Q: What are the target and the starting design?

A: The target is the delta subunit of bacterial ATP synthase: MSDAVVCRRYAKALADLAVEEGSVDQMVQNLGKTVRMIVENRKLKNFLFNPVSKKENKQKLIDEVSAELKISGLLKKFLNLLARNDRLPQIEGIYRELVHFADQIGNRAEAEVMTPVALADEDKERLRSKLEGMTGKHIYLKLKEDPRLIGGIITRIGSVVYDGSIRSQMAKLKEQITKG

The starting design is a 73-residue minibinder: MDELEFVRRFKKDSPETLAIKQDLLGISDDEALDLFDSAIKNPEGLSEEELKNAKKAFKDFKKYLKEERAKQQ

Predicted complex (target, then binder):
Amino acid sequence: MSDAVVCRRYAKALADLAVEEGSVDQMVQNLGKTVRMIVENRKLKNFLFNPVSKKENKQKLIDEVSAELKISGLLKKFLNLLARNDRLPQIEGIYRELVHFADQIGNRAEAEVMTPVALADEDKERLRSKLEGMTGKHIYLKLKEDPRLIGGIITRIGSVVYDGSIRSQMAKLKEQITKG
Amino acid sequence: MDELEFVRRFKKDSPETLAIKQDLLGISDDEALDLFDSAIKNPEGLSEEELKNAKKAFKDFKKYLKEERAKQQ
Repeated sequence: MSDAVVCRRYAKALADLAVEEGSVDQMVQNLGKTVRMIVENRKLKNFLFNPVSKKENKQKLIDEVSAELKISGLLKKFLNLLARNDRLPQIEGIYRELVHFADQIGNRAEAEVMTPVALADEDKERLRSKLEGMTGKHIYLKLKEDPRLIGGIITRIGSVVYDGSIRSQMAKLKEQITKG
Repeated sequence: MDELEFVRRFKKDSPETLAIKQDLLGISDDEALDLFDSAIKNPEGLSEEELKNAKKAFKDFKKYLKEERAKQQ
């Protein structure tokens, strides 16, 4: 059984229950904070990821981490479940899978947008609104500037690529000039 | 938890995902098995497709629990 399958099982369970509590986005944020705290603290990571560490002691540390991050309820129960099942080493993978489920559940998608020059803020909002209309999803933009692009904007959403070719850009400009 | 609500929430989960969810909800193995059994024996309110999925989920979950008990050392 691959680690990815295990991570998906745990993440799906957490995502589904977080939806019922009203916010999978808040769960993503809180688990992300927890993962960062653990992996950025070498002693904490080594203790929690070590299968020889007593589970009672792992649970005590989780209580301390939860108190510091003001985490309670479902997420605290989930962290203790990972400790009981010796799944804490997979917590980063579980977080990545939770983000994927949250995107599906929230009807959200990241749009990677490559432009030859930086977009003004009003053009960013115009693009986001257009992409939301085209996809039916809530879009958040990840902007990359590439001066080597000739006459266009390239947008990637998942595996789908939308190419604003130089021909398409010229048609847009012609339309704007004609309309006044 | 109402047995129809339980079945609709869990009928498409893998046994492992179901076990994780029931632990997080504080539902015992026996309680989960009773909820499945009750919904299958009194399926009013379930579509035929929902009932078919519930029976499969119940069978798969029973097998999973037996296998997990066999792994305990």

All structures and shifts in binding here come from computation, not measurement.

Q: How does the binder sit?

A: Its second helix lies across a helical face of the target. Binder Ile20, Leu24 and Leu25 meet a largely hydrophobic patch that includes target Tyr10, Ala13, Leu17, Phe78 and Leu81. Salt bridges surround it, pairing binder Arg9 with target Glu20, Asp13 with Lys12, Glu16 with Arg9, Lys21 with Asp16, and Asp23 with Arg84.

Q: Binder Glu16 lies against target Arg9 and pairs with its charge. I'm tempted to drop E16M from the panel. Would I miss a better binder?

A: Yes, keep it: it is predicted to bind better, and it becomes the reference. Met16 gives up the salt bridge but reaches target Met1, Val6 and Tyr10 as well as Arg9, while binder Thr17 gains a hydrogen bond to that arginine's backbone. Wider nonpolar contact seems to outweigh an exposed charge pair.

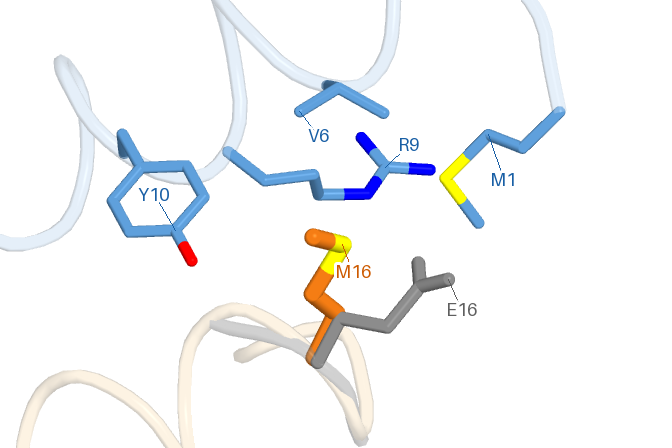
E16M beside target Met1, Val6, Arg9 and Tyr10, with the old side chain gray, the new one orange and target residues blue. Dashes in these pictures mark polar contacts in a single prediction; the description keeps to bonds found in a majority of the models.

Q: Binder Ser14, in a loop, hydrogen-bonds to target Arg9, while Ala32 and Asn53 make no steady target contact. Does S14D+A32V+N53I give better affinity than the reference?

A: Yes, predicted affinity improves, making this the reference. Asp14 forms a salt bridge with target Arg9, and binder Asp13 pairs with target Lys12, though Thr17 loses its hydrogen bond. Val32 and Ile53 stay off the interface. Restoring an acidic partner for the arginine is a plausible reason, but no change is isolated.

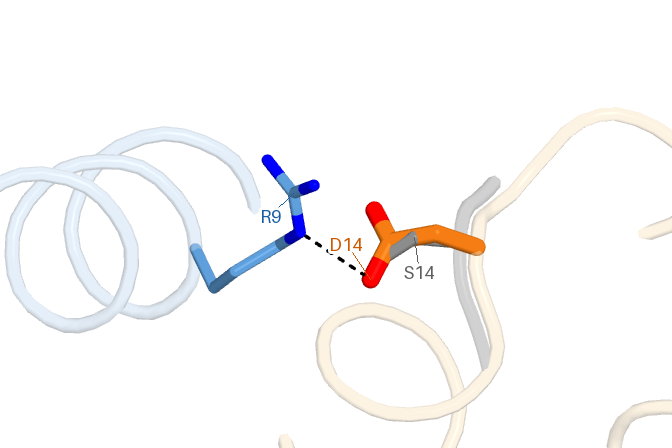
S14D beside target Arg9.

Q: Binder Arg9 pairs with target Glu20, Asp23 touches Leu81 and pairs with Arg84, and Leu25 touches Leu17. What is the expected outcome of R9L+D23S+L25F?

A: Probably much weaker binding. The new side chains still touch target Glu20, Leu81 and Leu17 respectively, but both salt bridges disappear. That loss may explain the decline, though the bulkier Phe25 could contribute.

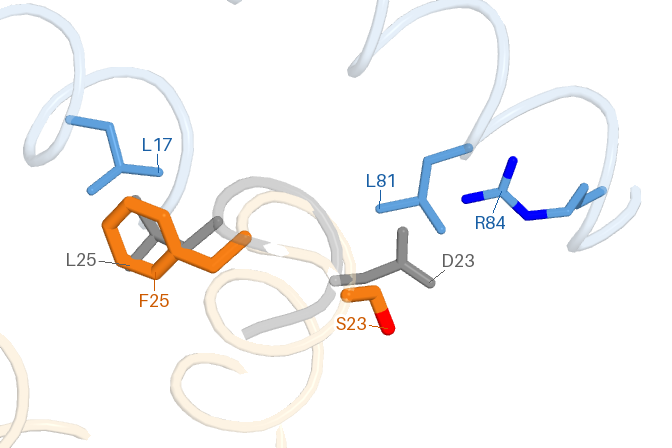
D23S and L25F with target Leu17, Leu81 and Arg84.

Q: Binder Lys21 lies along target Ala13 and Leu17 and pairs with Asp16, close to the like charge of Lys12. Would dropping K21E mean missing a better binder?

A: No, drop it: predicted binding falls sharply. The mutant cannot be placed on the target reliably. A glutamate here would face target Asp16, presumably turning attraction into repulsion.

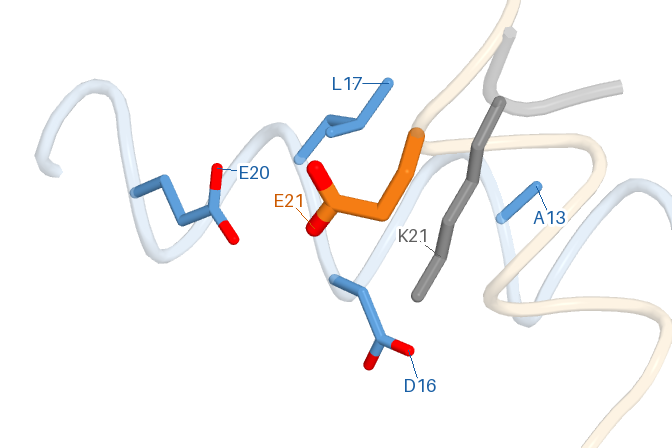
K21E laid onto the earlier pose, with target Ala13, Asp16, Leu17 and Glu20.

Q: Binder Leu24 nestles among target Leu17, Leu74, Lys77, Phe78 and Leu81, and Leu25 rests against Leu17. Does L24V+L25I improve affinity?

A: No, predicted affinity is poorer. Ile25 still meets target Leu17, but Val24 retains only Leu17 and Phe78. Valine probably underfills the pocket, and both replacements are beta-branched, which suits a helix less well.

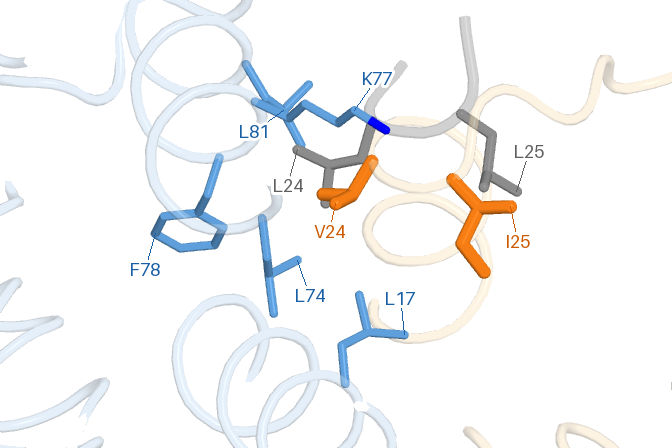
L24V and L25I with target Leu17, Leu74, Lys77, Phe78 and Leu81.

Q: What should I expect from K21F+L25M, which replaces the binder's partner for target Asp16 and a leucine touching target Leu17?

A: Probably a large loss of binding. Phe21 covers target Ala13, Asp16 and Leu17 without a salt bridge, and Met25 has no steady contact. Binder Arg9 picks up Asp16, but that apparently does not compensate.

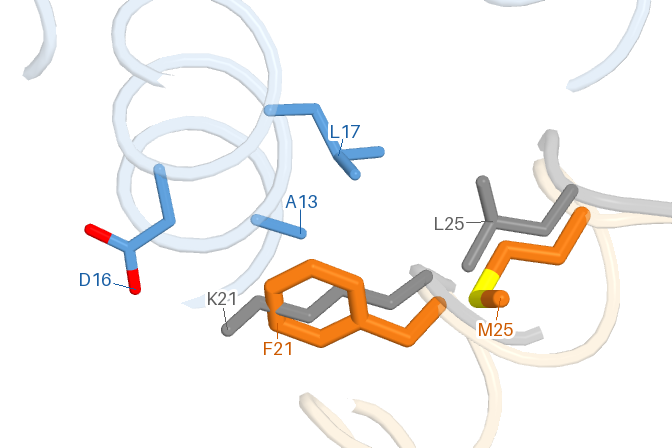
K21F and L25M with target Ala13, Asp16 and Leu17.

Q: R9E+L24P alters the binder arginine paired with target Glu20 and the leucine in the pocket by target Phe78. Would I miss a better binder by skipping it?

A: No, binding is predicted to be far weaker, and no dependable pose emerges. Either change could be responsible: Glu9 would face another acid, while proline would disrupt the second helix and leave the pocket largely empty.

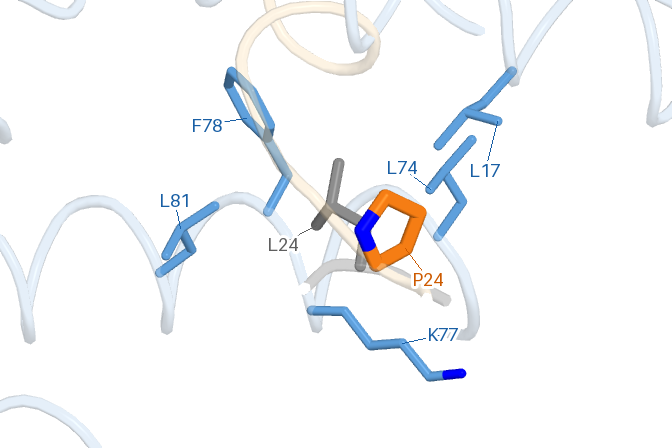
L24P laid onto the earlier pose, with target Leu17, Leu74, Lys77, Phe78 and Leu81.

Q: In the reference, binder Thr17 rests against target Lys12 and Ala13. Does T17S give better affinity?

A: No, computed affinity declines. Ser17 hydrogen-bonds to the backbone of target Arg9 but loses the contacts with Lys12 and Ala13. Threonine's methyl group seems to be worth more than that bond.

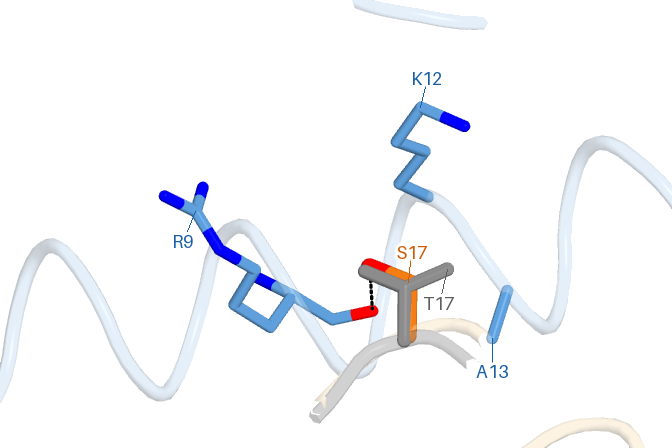
T17S with target Arg9, Lys12 and Ala13.

Q: Binder Leu25 touches just target Leu17. What is the expected outcome of L25R?

A: Probably diminished binding. Arg25 forms a salt bridge with target Glu20 but leaves Leu17. A solvent-exposed charge pair likely repays less than the hydrophobic contact it replaces.

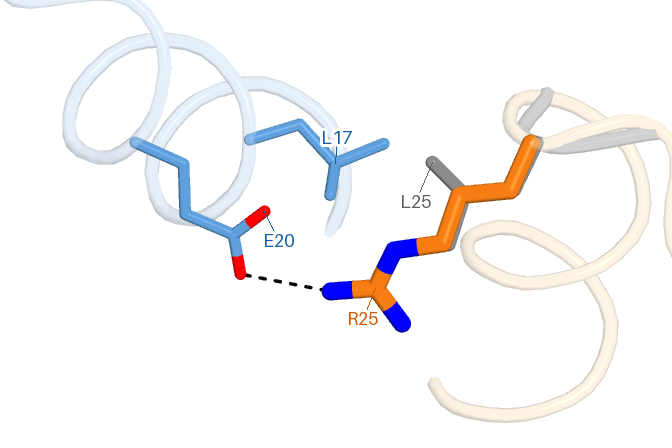
L25R with target Leu17 and Glu20.

Q: Binder Lys11 has no steady contact, Asp14 pairs with target Arg9, and Met16 covers the patch around target Val6. If I drop K11R+D14S+M16E, do I miss a better binder?

A: No, predicted binding declines. Arg11 stays clear of the target, Ser14 only grazes target Arg9, and Glu16 pairs with that arginine but abandons Met1, Val6 and Tyr10. Binder Asp13 also loses its bridge to Lys12. Undoing the earlier changes at 14 and 16 is the likely cost.

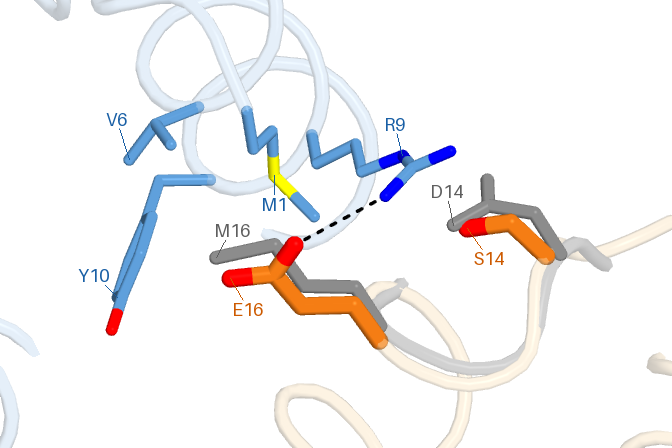
M16E and D14S with target Met1, Val6, Arg9 and Tyr10.

Q: Binder Asp14 and Lys21 pair with target Arg9 and Asp16, and Leu24 fills the pocket. Does D14W+K21L+L24D improve affinity?

A: No, predicted affinity is far poorer, and the binder adopts a different pose. Trp14 and Leu21 have no steady contacts, and Asp24 hydrogen-bonds to target Asn85. Removing those charge pairs while offering an acid to a hydrophobic pocket probably undoes the original fit.

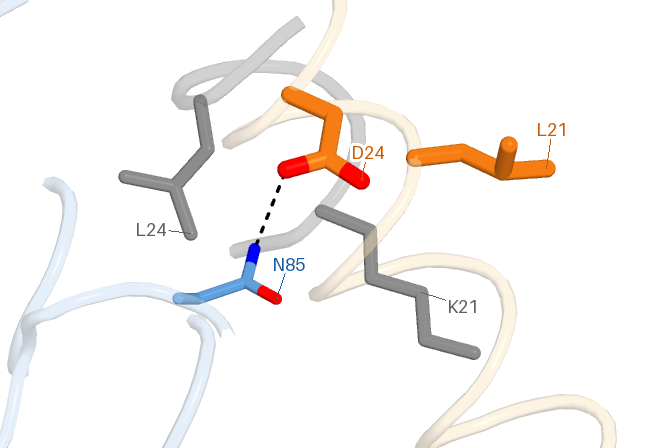
L24D and K21L with target Asn85, the old binder laid onto the new pose.

Q: What about R9H+D23P+L24M, which replaces the binder's partners for target Glu20 and Arg84 along with the pocket leucine?

A: Probably greatly diminished binding. His9 hardly reaches target Glu20, and Pro23 keeps Leu81 but not Arg84. Met24 retains Leu17, Leu74 and Phe78 and adds Ala13, losing Lys77 and Leu81. Missing salt bridges and a proline within the helix could both hurt, so methionine cannot be judged separately.

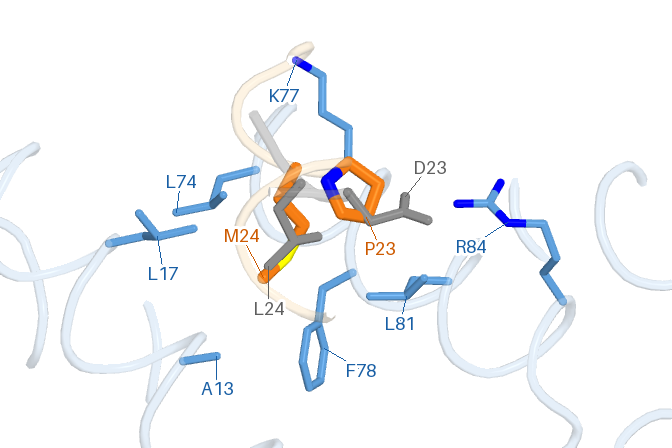
L24M and D23P with target Leu17, Phe78, Leu81 and Arg84.

Q: Binder Met16 touches target Met1, Val6, Arg9 and Tyr10. Would leaving out M16E on its own cost me a better binder?

A: No, it is predicted to bind less well. Glu16 regains the bridge to target Arg9 but loses the other neighbors. This isolates position 16 and supports the value of nonpolar contact there, with Asp14 available to pair with the arginine.

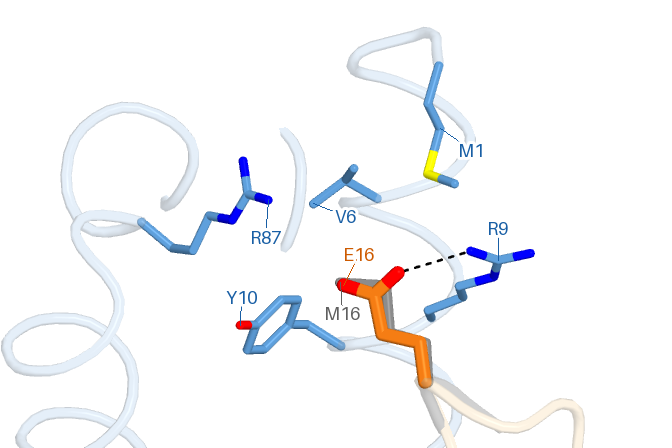
M16E with target Met1, Val6, Arg9, Tyr10 and Arg87.

Q: Binder Asp13 pairs with target Lys12 near the like-charged Asp16, Thr17 touches Lys12 and Ala13, and Lys21 pairs with Asp16. Does D13E+T17S+K21M give better affinity?

A: No, computed affinity drops steeply, and the pose is too uncertain to read contacts from. T17S already hurt alone, and methionine cannot supply lysine's charge, so both are suspects. The effect of Glu13 is unknown.

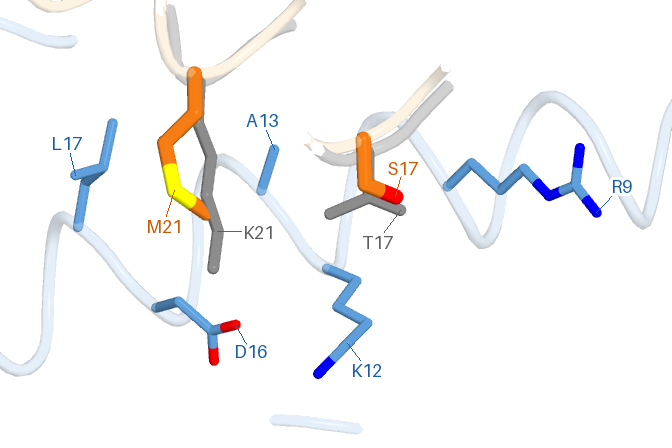
K21M and T17S with target Arg9, Lys12, Ala13, Asp16 and Leu17.

Q: What is the expected outcome of K21Y, replacing just the binder lysine that lies along target Ala13, Asp16 and Leu17?

A: Probably much weaker binding. Tyr21 touches target Leu17 and hydrogen-bonds to Glu20, while binder Arg9 takes up Asp16. Every mutant lacking Lys21 has fared badly, suggesting that this spot needs a slender chain ending in a positive charge.

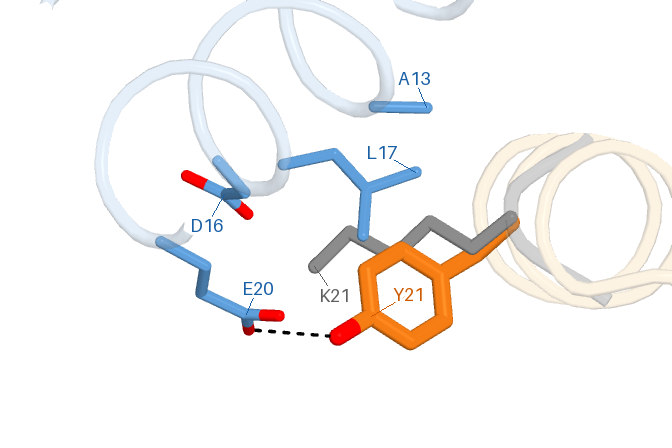
K21Y with target Ala13, Asp16, Leu17 and Glu20.

Q: Binder Lys11 has no steady contact, and Asp23 touches target Leu81 and pairs with Arg84. I'm tempted to drop K11A+D23E. Would I miss a better binder?

A: Yes, keep it: predicted binding improves, and it becomes the reference. Glu23 has the same partners, and Ala11 stays off the target, so the contacts do not explain the gain. Glutamate's longer reach and greater preference for helices may help, but neither change is tried alone.

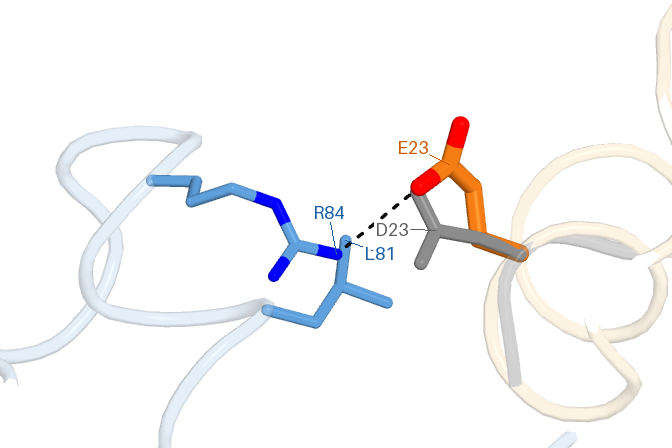
D23E with target Leu81 and Arg84.

Q: Binder Phe61, in the fourth helix, makes no steady target contact. Does F61Y improve affinity?

A: No, predicted affinity is about equal, so the reference stays. Tyr61 is also away from the target, leaving its added hydroxyl no partner there.

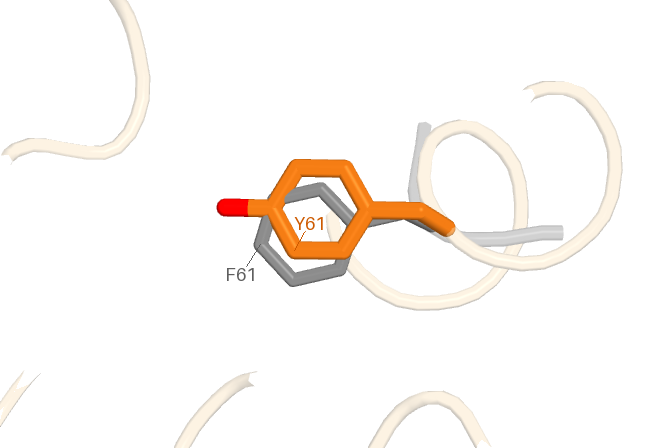
F61Y, with no target residue close enough to draw.

Q: Binder Glu3 and Gln22, in the first and second helices, also lack steady target contacts. What should I expect from E3P+Q22M?

A: Probably unchanged binding, and the mutant is not carried forward. Neither new residue engages the target, and proline is probably tolerated because it lies near the start of its helix.

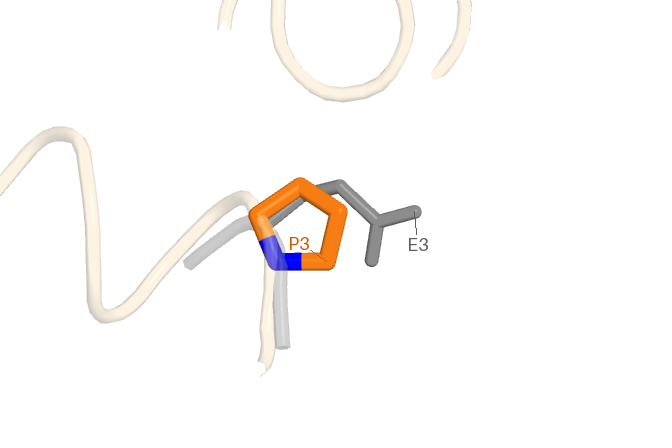
E3P, with no target residue close enough to draw.

Q: Which design is best overall?

A: The one carrying K11A+S14D+E16M+D23E+A32V+N53I. It has a confidently modelled interface and is predicted to bind far better than the start: MDELEFVRRFAKDDPMTLAIKQELLGISDDEVLDLFDSAIKNPEGLSEEELKIAKKAFKDFKKYLKEERAKQQ

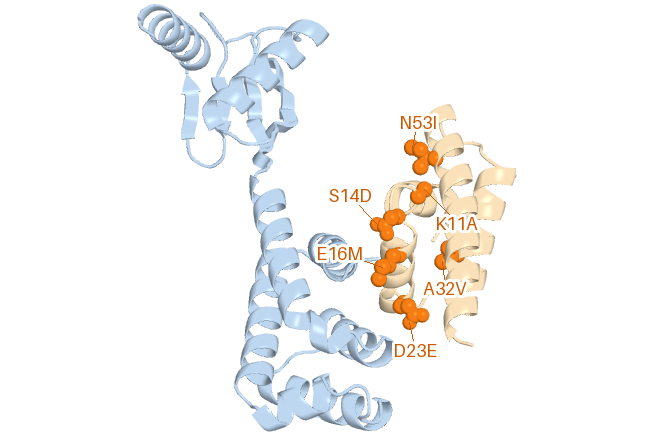
The final complex, with the target pale blue, the binder pale orange and side chains that differ from the start as orange spheres.

Q: What does this target want from a binder?

A: The predictions favor an unbroken helix with a hydrophobic contact face. On the binder, that means Met16 against target Met1, Val6 and Tyr10, Thr17 against Lys12 and Ala13, Leu24 in the pocket by Phe78, and Leu25 against Leu17. Ile20 lies centrally over target Tyr10 and Ala13, although it is never varied.

Around that face, they favor complementary charges, most clearly binder Lys21 against target Asp16. Binder Arg9 opposite Glu20, Asp14 opposite target Arg9, and Glu23 opposite Arg84 also look useful, though that evidence comes from combined changes.

They argue against replacing Lys21, shrinking or charging Leu24, putting proline within the contact helix, or trading nonpolar contact at 16, 17 or 25 for a hydrogen bond or salt bridge.